# Fitting a helical minibinder to a LysM domain-containing protein

A surface that mixes oily and charged side chains poses a chemical problem: a binder must cover the nonpolar parts without burying polar groups that have no partner. The target here, a LysM peptidoglycan-binding domain-containing protein from a SAR86 cluster bacterium, offers such a surface to a two-helix minibinder of 76 residues. All structures and binding changes below are computed predictions, not experimental observations.

Target sequence: MKNLYIFFSILLFSSSCSMIEESIDSLYKEGRSSEYIVKENDTLWSIAIKNNTTPQKIAIRNSLKKPYVIFPGQVLLLSNLNRVNINQTIEPEWSLPTSSSIKRDKEGKFWLIFNGDLGDSVYAVEEGKVVLSGSVLPGYGNFIMIDHGNDYLSLYAHCDELFIKKGDLVSKNQLIASIGSSETNIPKLKFQIRKDGIPINIDNIKF

Starting binder sequence: NEEEEEEEEELEEEMEDFEEMLRVLKELYNIAEEELEETDDEEYAKELEKIMIDLENAMFKVIFMLRKIEKALEAM

Predicted structure:
């Protein structure tokens, strides 16, 4: 327990959650070079995340030994990184993930809530490939993620029973799960769509 | 060929690294959730909730990167 508090405190102190988000965002917007000039407040971990690699790979490539001390102005050799290209594409025509009679609410800007009953049907909003199925993320319960191509993902949380597994191909409107209350307080479906790893504002989702 | 095999191996290593990152992010989320359940300090609770949201967003971005790597491997 105390060792976990130390990790938590280090994360808070370094603002590493913000650095992780910034690093991932830069993967989608800019190319990477094979060389990196260390900046103020950089850590080997923050550099690794920004450049889609690991602290260990950077350390080995640059002959760094523990405790992996780095200094502003130092040049680090990095791995080759695949550049993510953000393309404009036609958004799929989404179907509803559950019955149209089920009341919709919002949770923030990016989550639709369908206030159904335990056991109500959950449907795939488009054809695709199941990339996650199960209790994989803390706080989401029984969870499904489907890749619809063109970097569109649909997310289905708090399900009761899952009828599909990772790797399955699904058809549009296929029954994939039942509404549940897994890791939440009442039966509901929590739903989101992502494009290029970024959640789509629910006001812009058209069914 | 040798170039394609080296590229595939590099992508597989990157996948493993992102999977480890996801595991660490999940652990940190669980720690924050346990702390949130135990604390009576409203200011600390608000900070934990913010951190948990940031950890969630980071986990989704890592999952998206893992999917990109999987697609690259599938195309080889």
């Amino acid at each position: 327990m105390k060792n976990l508090y130390i990790f938590f405190s280090i994360l808070l102190f370094s603002s590493s959650c913000s650095m992780i988000e910034e690093s991932i965002d830069s993967l989608y917007k800019e190319g990477r070079s094979s060389e990196y000039i260390v900046k103020e407040n950089d850590t080997l971990w923050s550099i690794a995340i920004k450049n889609n690699t690991t602290p260990q790979k950077i350390a080995i490539r640059n002959s760094l030994k523990k405790p992996y001390v780095i200094f502003p102005g130092q040049v680090l050799l990095l791995s080759n990184l695949n550049r993510v290209n953000i393309n404009q594409t036609i958004e799929p025509e989404w179907s509803l993930p559950t019955s149209s009679s089920i009341k919709r609410d919002k949770e923030g800007k990016f989550w639709l809530i369908f206030n159904g009953d335990l056991g109500d049907s959950v449907y795939a909003v488009e054809e695709g490939k199941v990339v996650l199925s199960g209790s994989v993320l803390p706080g989401y319960g029984n969870f499904i993620m489907i890749d619809h191509g063109n970097d569109y993902l649909s997310l289905y949380a708090h399900c009761d029973e899952l009828f599909i597994k990772k790797g399955d191909l699904v058809s549009k409107n296929q029954l994939i799960a039942s509404i549940g209350s897994s890791e939440t307080n009442i039966p509901k479906l929590k739903f989101q769509i992502r494009k290029d790893g970024i959640p789509i504002n629910i006001d812009n989702i058209k069914f | 060929n040798e170039e394609e095999e080296e590229e595939e191996e590099e992508l597989e290593e990157e996948m493993e690294d992102f999977e480890e990152m996801l595991r660490v992010l999940k652990e940190l989320y669980n720690i924050a959730e346990e702390e949130l359940e135990e604390t009576d300090d409203e200011e600390y609770a608000k900070e934990l909730e913010k951190i948990m949201i940031d950890l969630e967003n980071a986990m989704f971005k890592v999952i998206f990167m893992l999917r990109k790597i999987e697609k690259a491997l599938e195309a080889m």

Binder helix 2 lies across target strands and loops, with F60 and I63 on a largely hydrophobic patch and R67 and K71 near the target's D147. Helix 1 reaches the target loop around P138. Each candidate is built from, and compared with, the working design, meaning the best so far. Substitutions are always in the binder, and target residues are identified as such.

## Y29W/D54S

With Y29W/D54S, predicted affinity rises. In helix 1, Y29 rests on the target's P138, and the larger tryptophan also covers its neighbor G139. In helix 2, serine replaces an aspartate that sits close to the target's like-charged E21. Broader packing and relief of repulsion could both help as the binder shifts. This candidate becomes the working design.

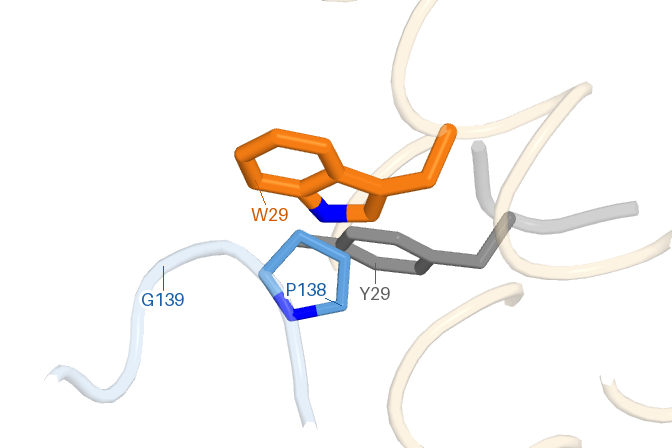
Y29W beside target P138 and G139, with the old side chain gray, the new one orange and target residues blue. Here and below, any dashes link polar atoms that lie close in one sampled model; the description keeps to bonds found in a majority of the models.

## E56M/F64H

The modelled interface deteriorates sharply with E56M/F64H, and the binder has no reliable placement. In the working design, E56 hydrogen-bonds to the target's Y140, while F64 lies against target Y28, D151, D196 and G197. Methionine is a poor hydrogen-bonding partner and histidine is smaller and more polar than phenylalanine, so either could be responsible.

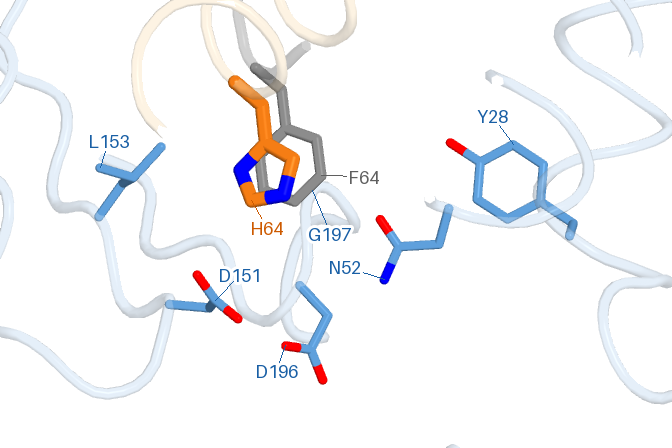
F64H with target Y28, D151, D196 and G197.

## M59Q/I63H

M59Q/I63H leaves predicted affinity essentially unchanged. Q59 keeps methionine's contact with target L137 but loses P138, while H63 keeps isoleucine's contacts with target L132 and M145 but loses L137. These helix 2 positions apparently tolerate some polarity, but the working design stays as it is.

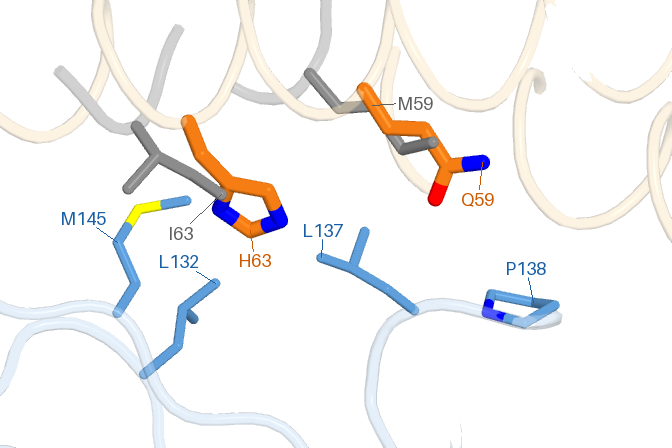
I63H and M59Q with target L132, L137, P138 and M145.

## K26L/E56Q/F60E/E70F

Predicted affinity falls steeply for K26L/E56Q/F60E/E70F, which yields no dependable complex. F60 normally fills a target pocket formed by W111, L137, Y140, F143, M145, L155 and R194, where a carboxylate would probably be costly to bury. The candidate also removes K26's hydrogen bond to the target's V136 backbone and E70's salt bridge to target K166, and alters the partner of target Y140. No single cause can be assigned.

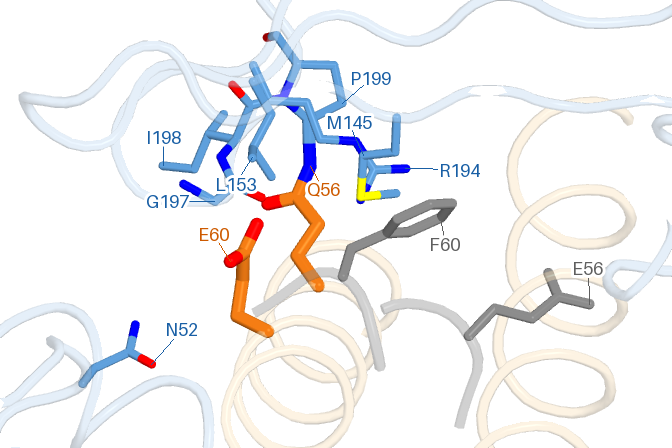
F60E and E56Q, with target residues including M145, L153 and R194.

## F60D/R67I

F60D/R67I also brings a large fall in predicted affinity, with no settled binding position. Aspartate is short and charged, an unlikely match for the pocket that F60 occupies. Isoleucine cannot keep R67's salt bridge to target D147. The pair puts charge on a nonpolar surface and a hydrocarbon beside a charge, and both mismatches may matter.

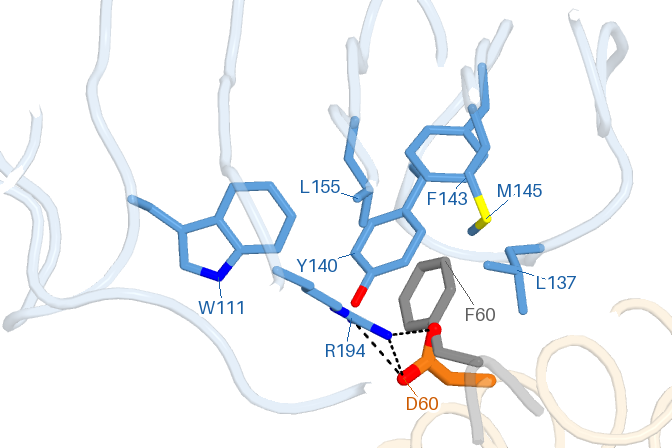
F60D with target W111, L137, Y140, F143, M145, L155 and R194.

## W29F/E35R/N57E

The modelled interface is about as good with W29F/E35R/N57E as without. F29 retains target P138 but gives up G139, and R35 loses glutamate's contact with target I6. E57 forms a salt bridge with target R194, which asparagine only grazes, while the binder's K61 loses its bridge to target D25. Gains and losses may cancel, and the candidate is set aside.

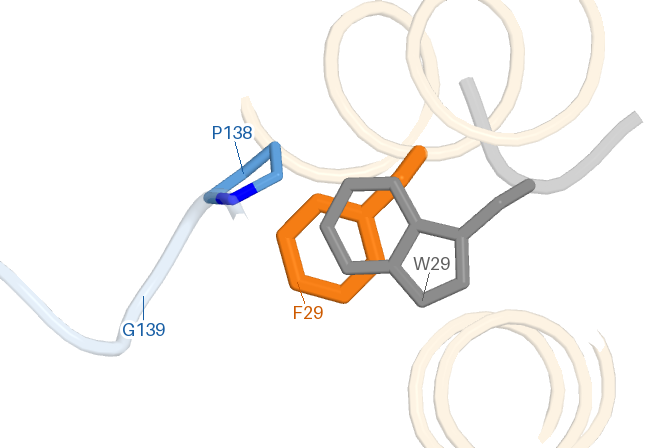
W29F with target P138 and G139.

## E8L/L28I/R67Q/E70R

For E8L/L28I/R67Q/E70R, the modelled interface deteriorates greatly and the docking becomes uncertain. Glutamine removes the charge that pairs R67 with target D147, and R70 would present a positive charge to the target's K166 in place of a salt bridge. These are plausible causes, although L28I also alters a residue resting on target F13. E8 has no consistent target contact.

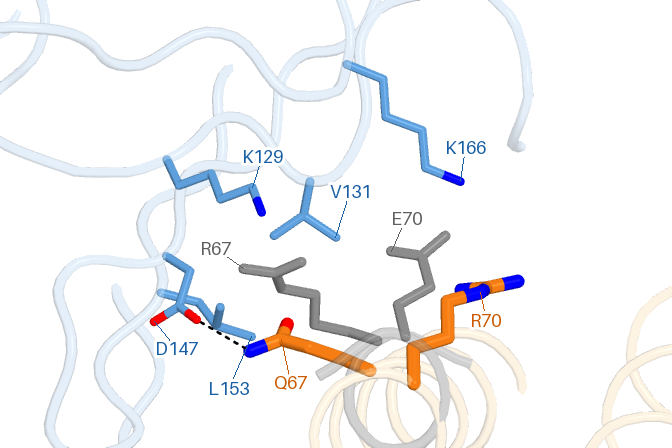
R67Q and E70R with target K129, V131, D147, L153 and K166.

## L48Y/I63A

Predicted affinity falls with L48Y/I63A, and no clear binding mode emerges. In helix 2, L48 touches target I10, and I63 sits against target L132, L137 and M145. Alanine may leave that patch underfilled, whereas the bulkier histidine is tolerated. Tyrosine could equally crowd position 48.

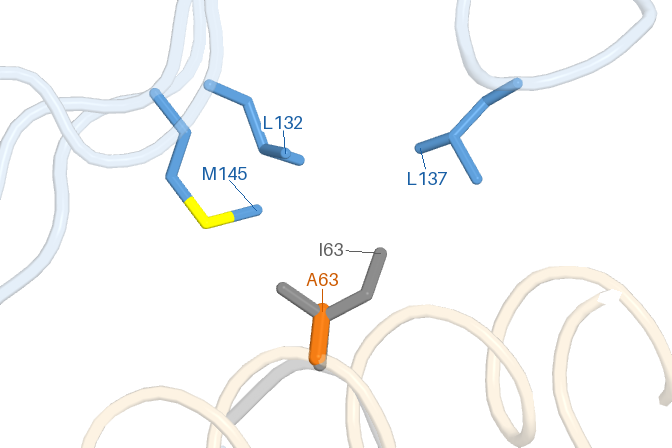
I63A with target L132, L137 and M145, the variant laid onto the earlier design's pose.

## E7D/E70I

E7D/E70I makes predicted affinity fall a long way, leaving the binder's position unresolved. E7, early in helix 1, has no stable target contact, whereas E70 pairs with target K166. Loss of that salt bridge is the more direct explanation, though aspartate also favors helices less than glutamate does.

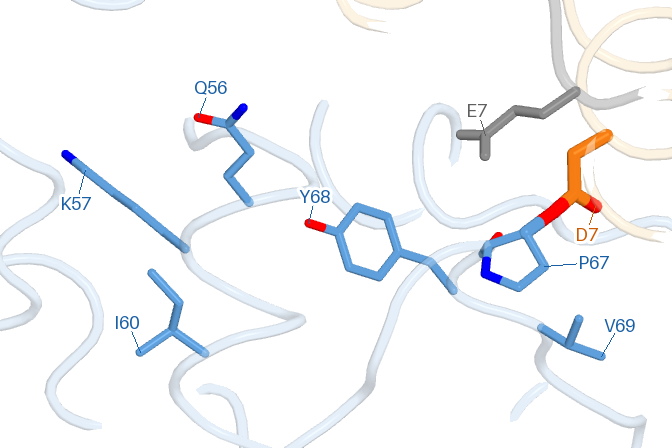
E7D with target residues including Q56, K57 and I60.

## E7T/K68E

The modelled interface deteriorates with E7T/K68E, again without a trustworthy placement. K68 lies against target N52, and in the starting design it pairs with target D151, so a glutamate here might be repelled. The contacts offer no explanation for any effect of T7.

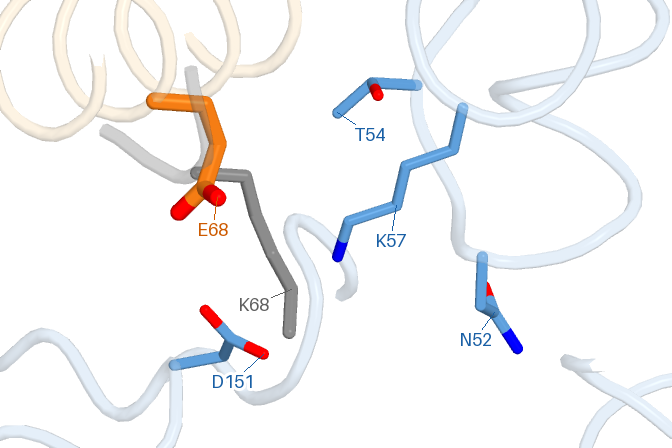
K68E with target N52, T54, K57 and D151.

## E7Y/E8L/E70T

With E7Y/E8L/E70T, predicted affinity falls and the complex is poorly defined. Neither helix 1 glutamate holds the target steadily, so the only established interaction removed is E70's salt bridge to target K166. That again points toward position 70, although every candidate altering E7 has also fared worse.

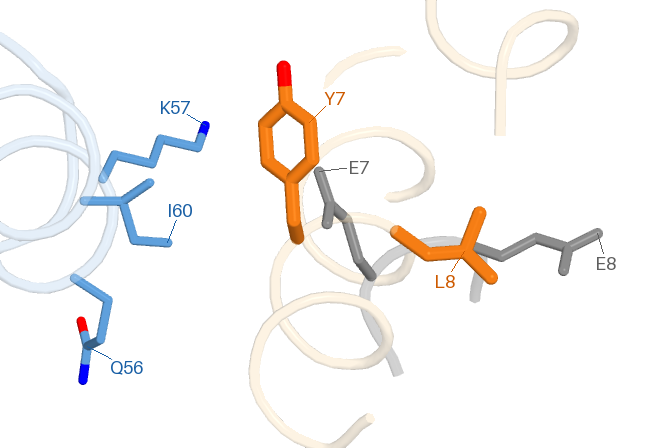
E7Y and E8L with target Q56, K57 and I60.

## F18L/Y44Q/K61G/I63F

Predicted affinity holds roughly level for F18L/Y44Q/K61G/I63F. F63 keeps target L132 and L137 but loses M145, G61 gives up lysine's salt bridge to target D25, and Q44 loses tyrosine's faint contacts. As the binder shifts, L18 finds target W45 and other helix 1 residues reach target K66 and P67. The new packing may offset the losses, but the candidate is not retained.

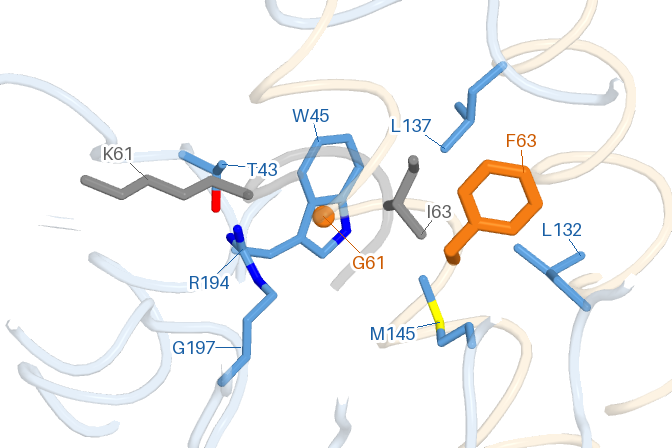
I63F and K61G with target residues including W45, L132, L137 and M145.

## V24S/F60L/F64Y

V24S/F60L/F64Y produces a large rise in predicted affinity. Y64 stays against target D151, D196 and G197, and its hydroxyl adds a hydrogen bond to D151. L60 retains target W111, Y140, F143 and L155, but touches less of the pocket than phenylalanine does. S24, in helix 1, meets target F13, where valine has no lasting contact.

The binder shifts, and E56 now bonds to target Y140 through its backbone. A smaller pocket residue may permit better seating while tyrosine satisfies a nearby carboxylate, but their contributions are not separated. All three substitutions enter the working design.

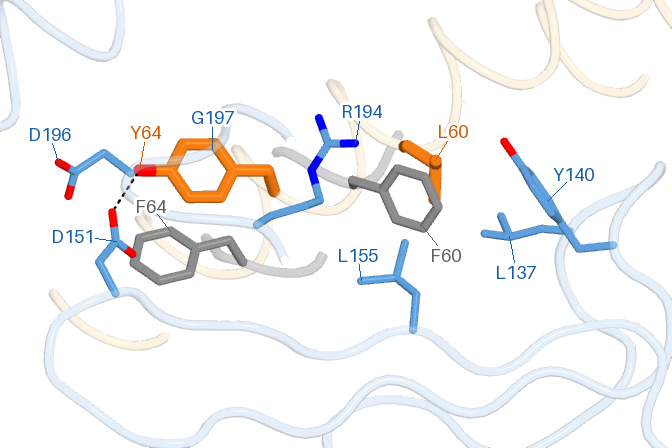
F60L and F64Y with target residues including Y140, D151, L155 and D196.

## M59Q/R67H

The modelled interface improves with M59Q/R67H. Q59 exchanges methionine's nonpolar contacts for a hydrogen bond to the target's P138 backbone. H67 stays on target V131 and replaces arginine's salt bridge to target D147 with packing and a hydrogen bond, so that bridge appears dispensable. The binder's Y64 also gains target L153. M59Q brings no net gain alongside I63H, so any benefit may depend on context. Both substitutions are carried forward.

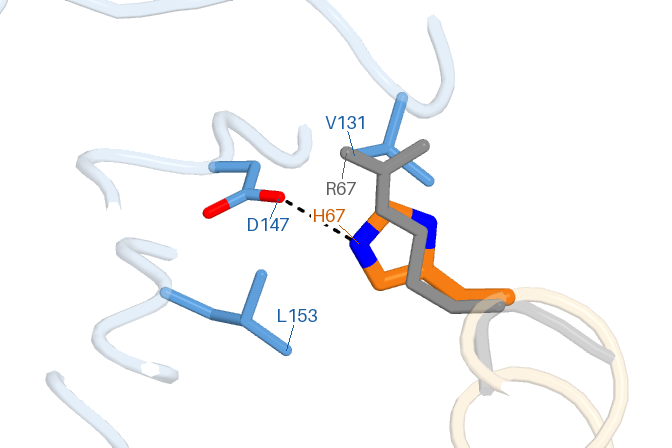
R67H with target V131, D147 and L153, the old binder laid onto the new pose.

## E35R/Y44I

E35R/Y44I has little effect on predicted affinity. E35 rests on target I6 and I10, which Y44 only brushes, and neither replacement keeps a regular contact. These interactions with the target's N-terminal helix seem to contribute little. The working design is unchanged.

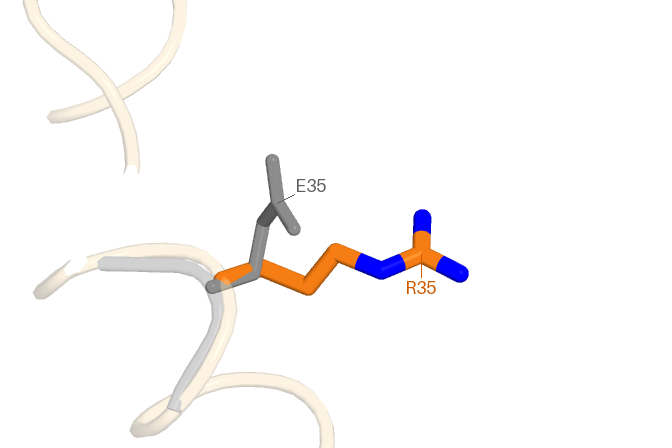
E35R, with the old binder laid onto the new pose and no target residue close enough to draw.

## L48T/I51L

The modelled interface neither improves nor deteriorates appreciably with L48T/I51L. T48 loses leucine's slight contact with target I10, and position 51 moves from target S14 to C17. Other contacts rearrange as the binder shifts, suggesting a loose fit in this region. Neither substitution is kept.

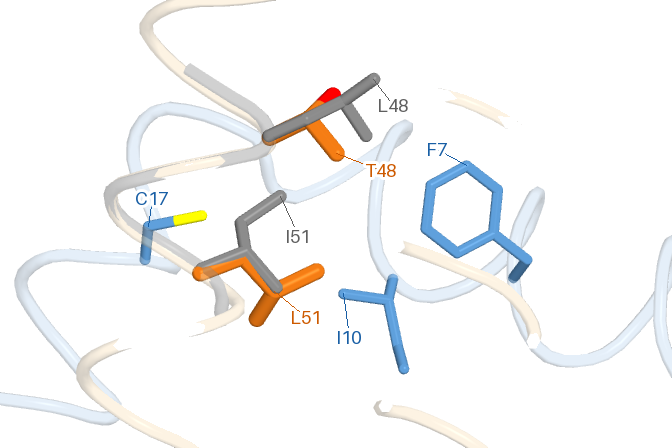
I51L and L48T with target F7, I10 and C17, the old binder laid onto the new pose.

## E6K/N57E/K61N/I63V

Predicted affinity rises with E6K/N57E/K61N/I63V. N61 trades lysine's salt bridge to target E21 for a hydrogen bond to target R194, at the pocket's edge. V63, though smaller than isoleucine, still reaches target L132, L137 and M145. Position 6 remains without a steady partner, and position 57 still only skims target Y140. The new hydrogen bond is a plausible but unisolated contributor. This becomes the working design.

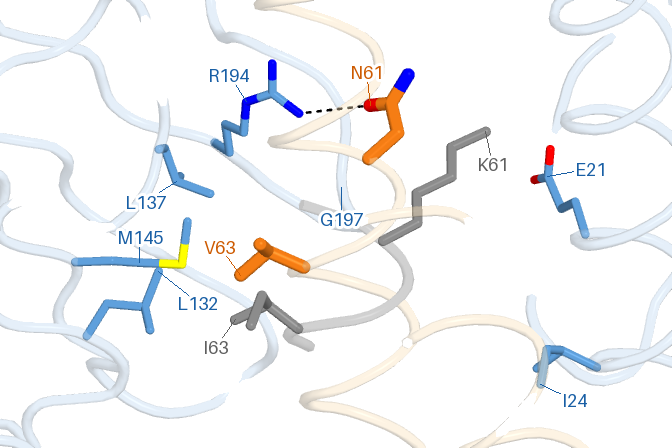
I63V and K61N with target residues including E21, L132, L137, M145 and R194.

## A32I/L60F/E70Y

With A32I/L60F/E70Y, the modelled interface deteriorates markedly. F60 regains target L137 and M145, but the binder loses the hydrogen bonds from Q59 to the target's P138 backbone and from E56's backbone to target Y140, although E56 recovers its earlier bond to that tyrosine. Y70 abandons the salt bridge to target K166, and I32 loses alanine's light touch on target I6. The larger ring may disturb the seating, or the missing bridge may dominate. Either way, fuller pocket contact does not ensure higher predicted affinity.

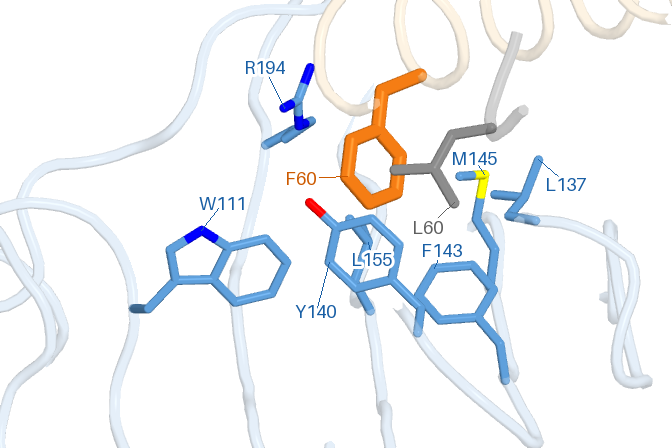
L60F with target W111, L137, Y140, F143, M145, L155 and R194.

## The resulting design

The best design overall is the E6K/N57E/K61N/I63V candidate, which also inherits Y29W/D54S, V24S/F60L/F64Y and M59Q/R67H. Its predicted affinity is far above that of the starting binder, and its interface is modelled with confidence.

Final binder sequence: NEEEEKEEEELEEEMEDFEEMLRSLKELWNIAEEELEETDDEEYAKELEKIMISLEEAQLNVVYMLHKIEKALEAM

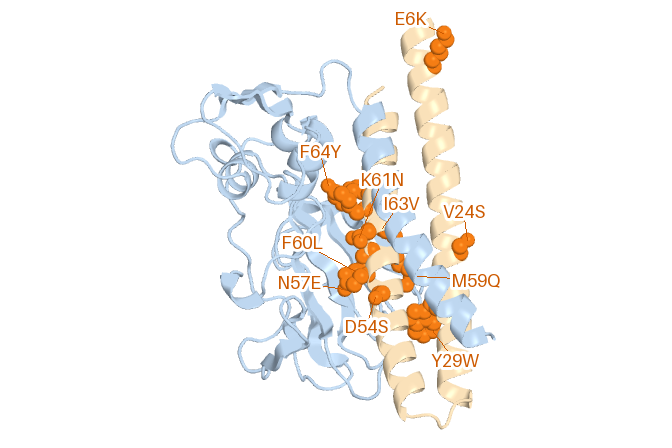
The final complex, with the target pale blue, the binder pale orange and side chains that differ from the start as orange spheres.

## What this target asks of a binder

The predictions favor a compact nonpolar center on binder helix 2: leucine at 60 in the pocket lined by target W111, Y140, F143 and L155, and valine at 63 against target L132, L137 and M145. Position 63 appears to accept larger side chains too.

Around this center, they favor matched polar groups. Binder Q59 bonds to the target's P138 backbone, E56 to target Y140, N61 to target R194, Y64 to target D151 and H67 to target D147. Salt bridges join binder E70 to target K166 and binder K71 to target D147. From helix 1, K26 and the broad ring of W29 hold the target loop from V136 to G139, while contacts with the target's N-terminal helix seem more negotiable.

The predictions argue against an acidic residue at 60 and against replacing E70, since every such candidate fares worse. Alanine at 63, histidine at 64, isoleucine or glutamine at 67, glutamate at 68 and changes at 7 also warrant caution. Because substitutions always come in groups, each of these preferences remains an inference.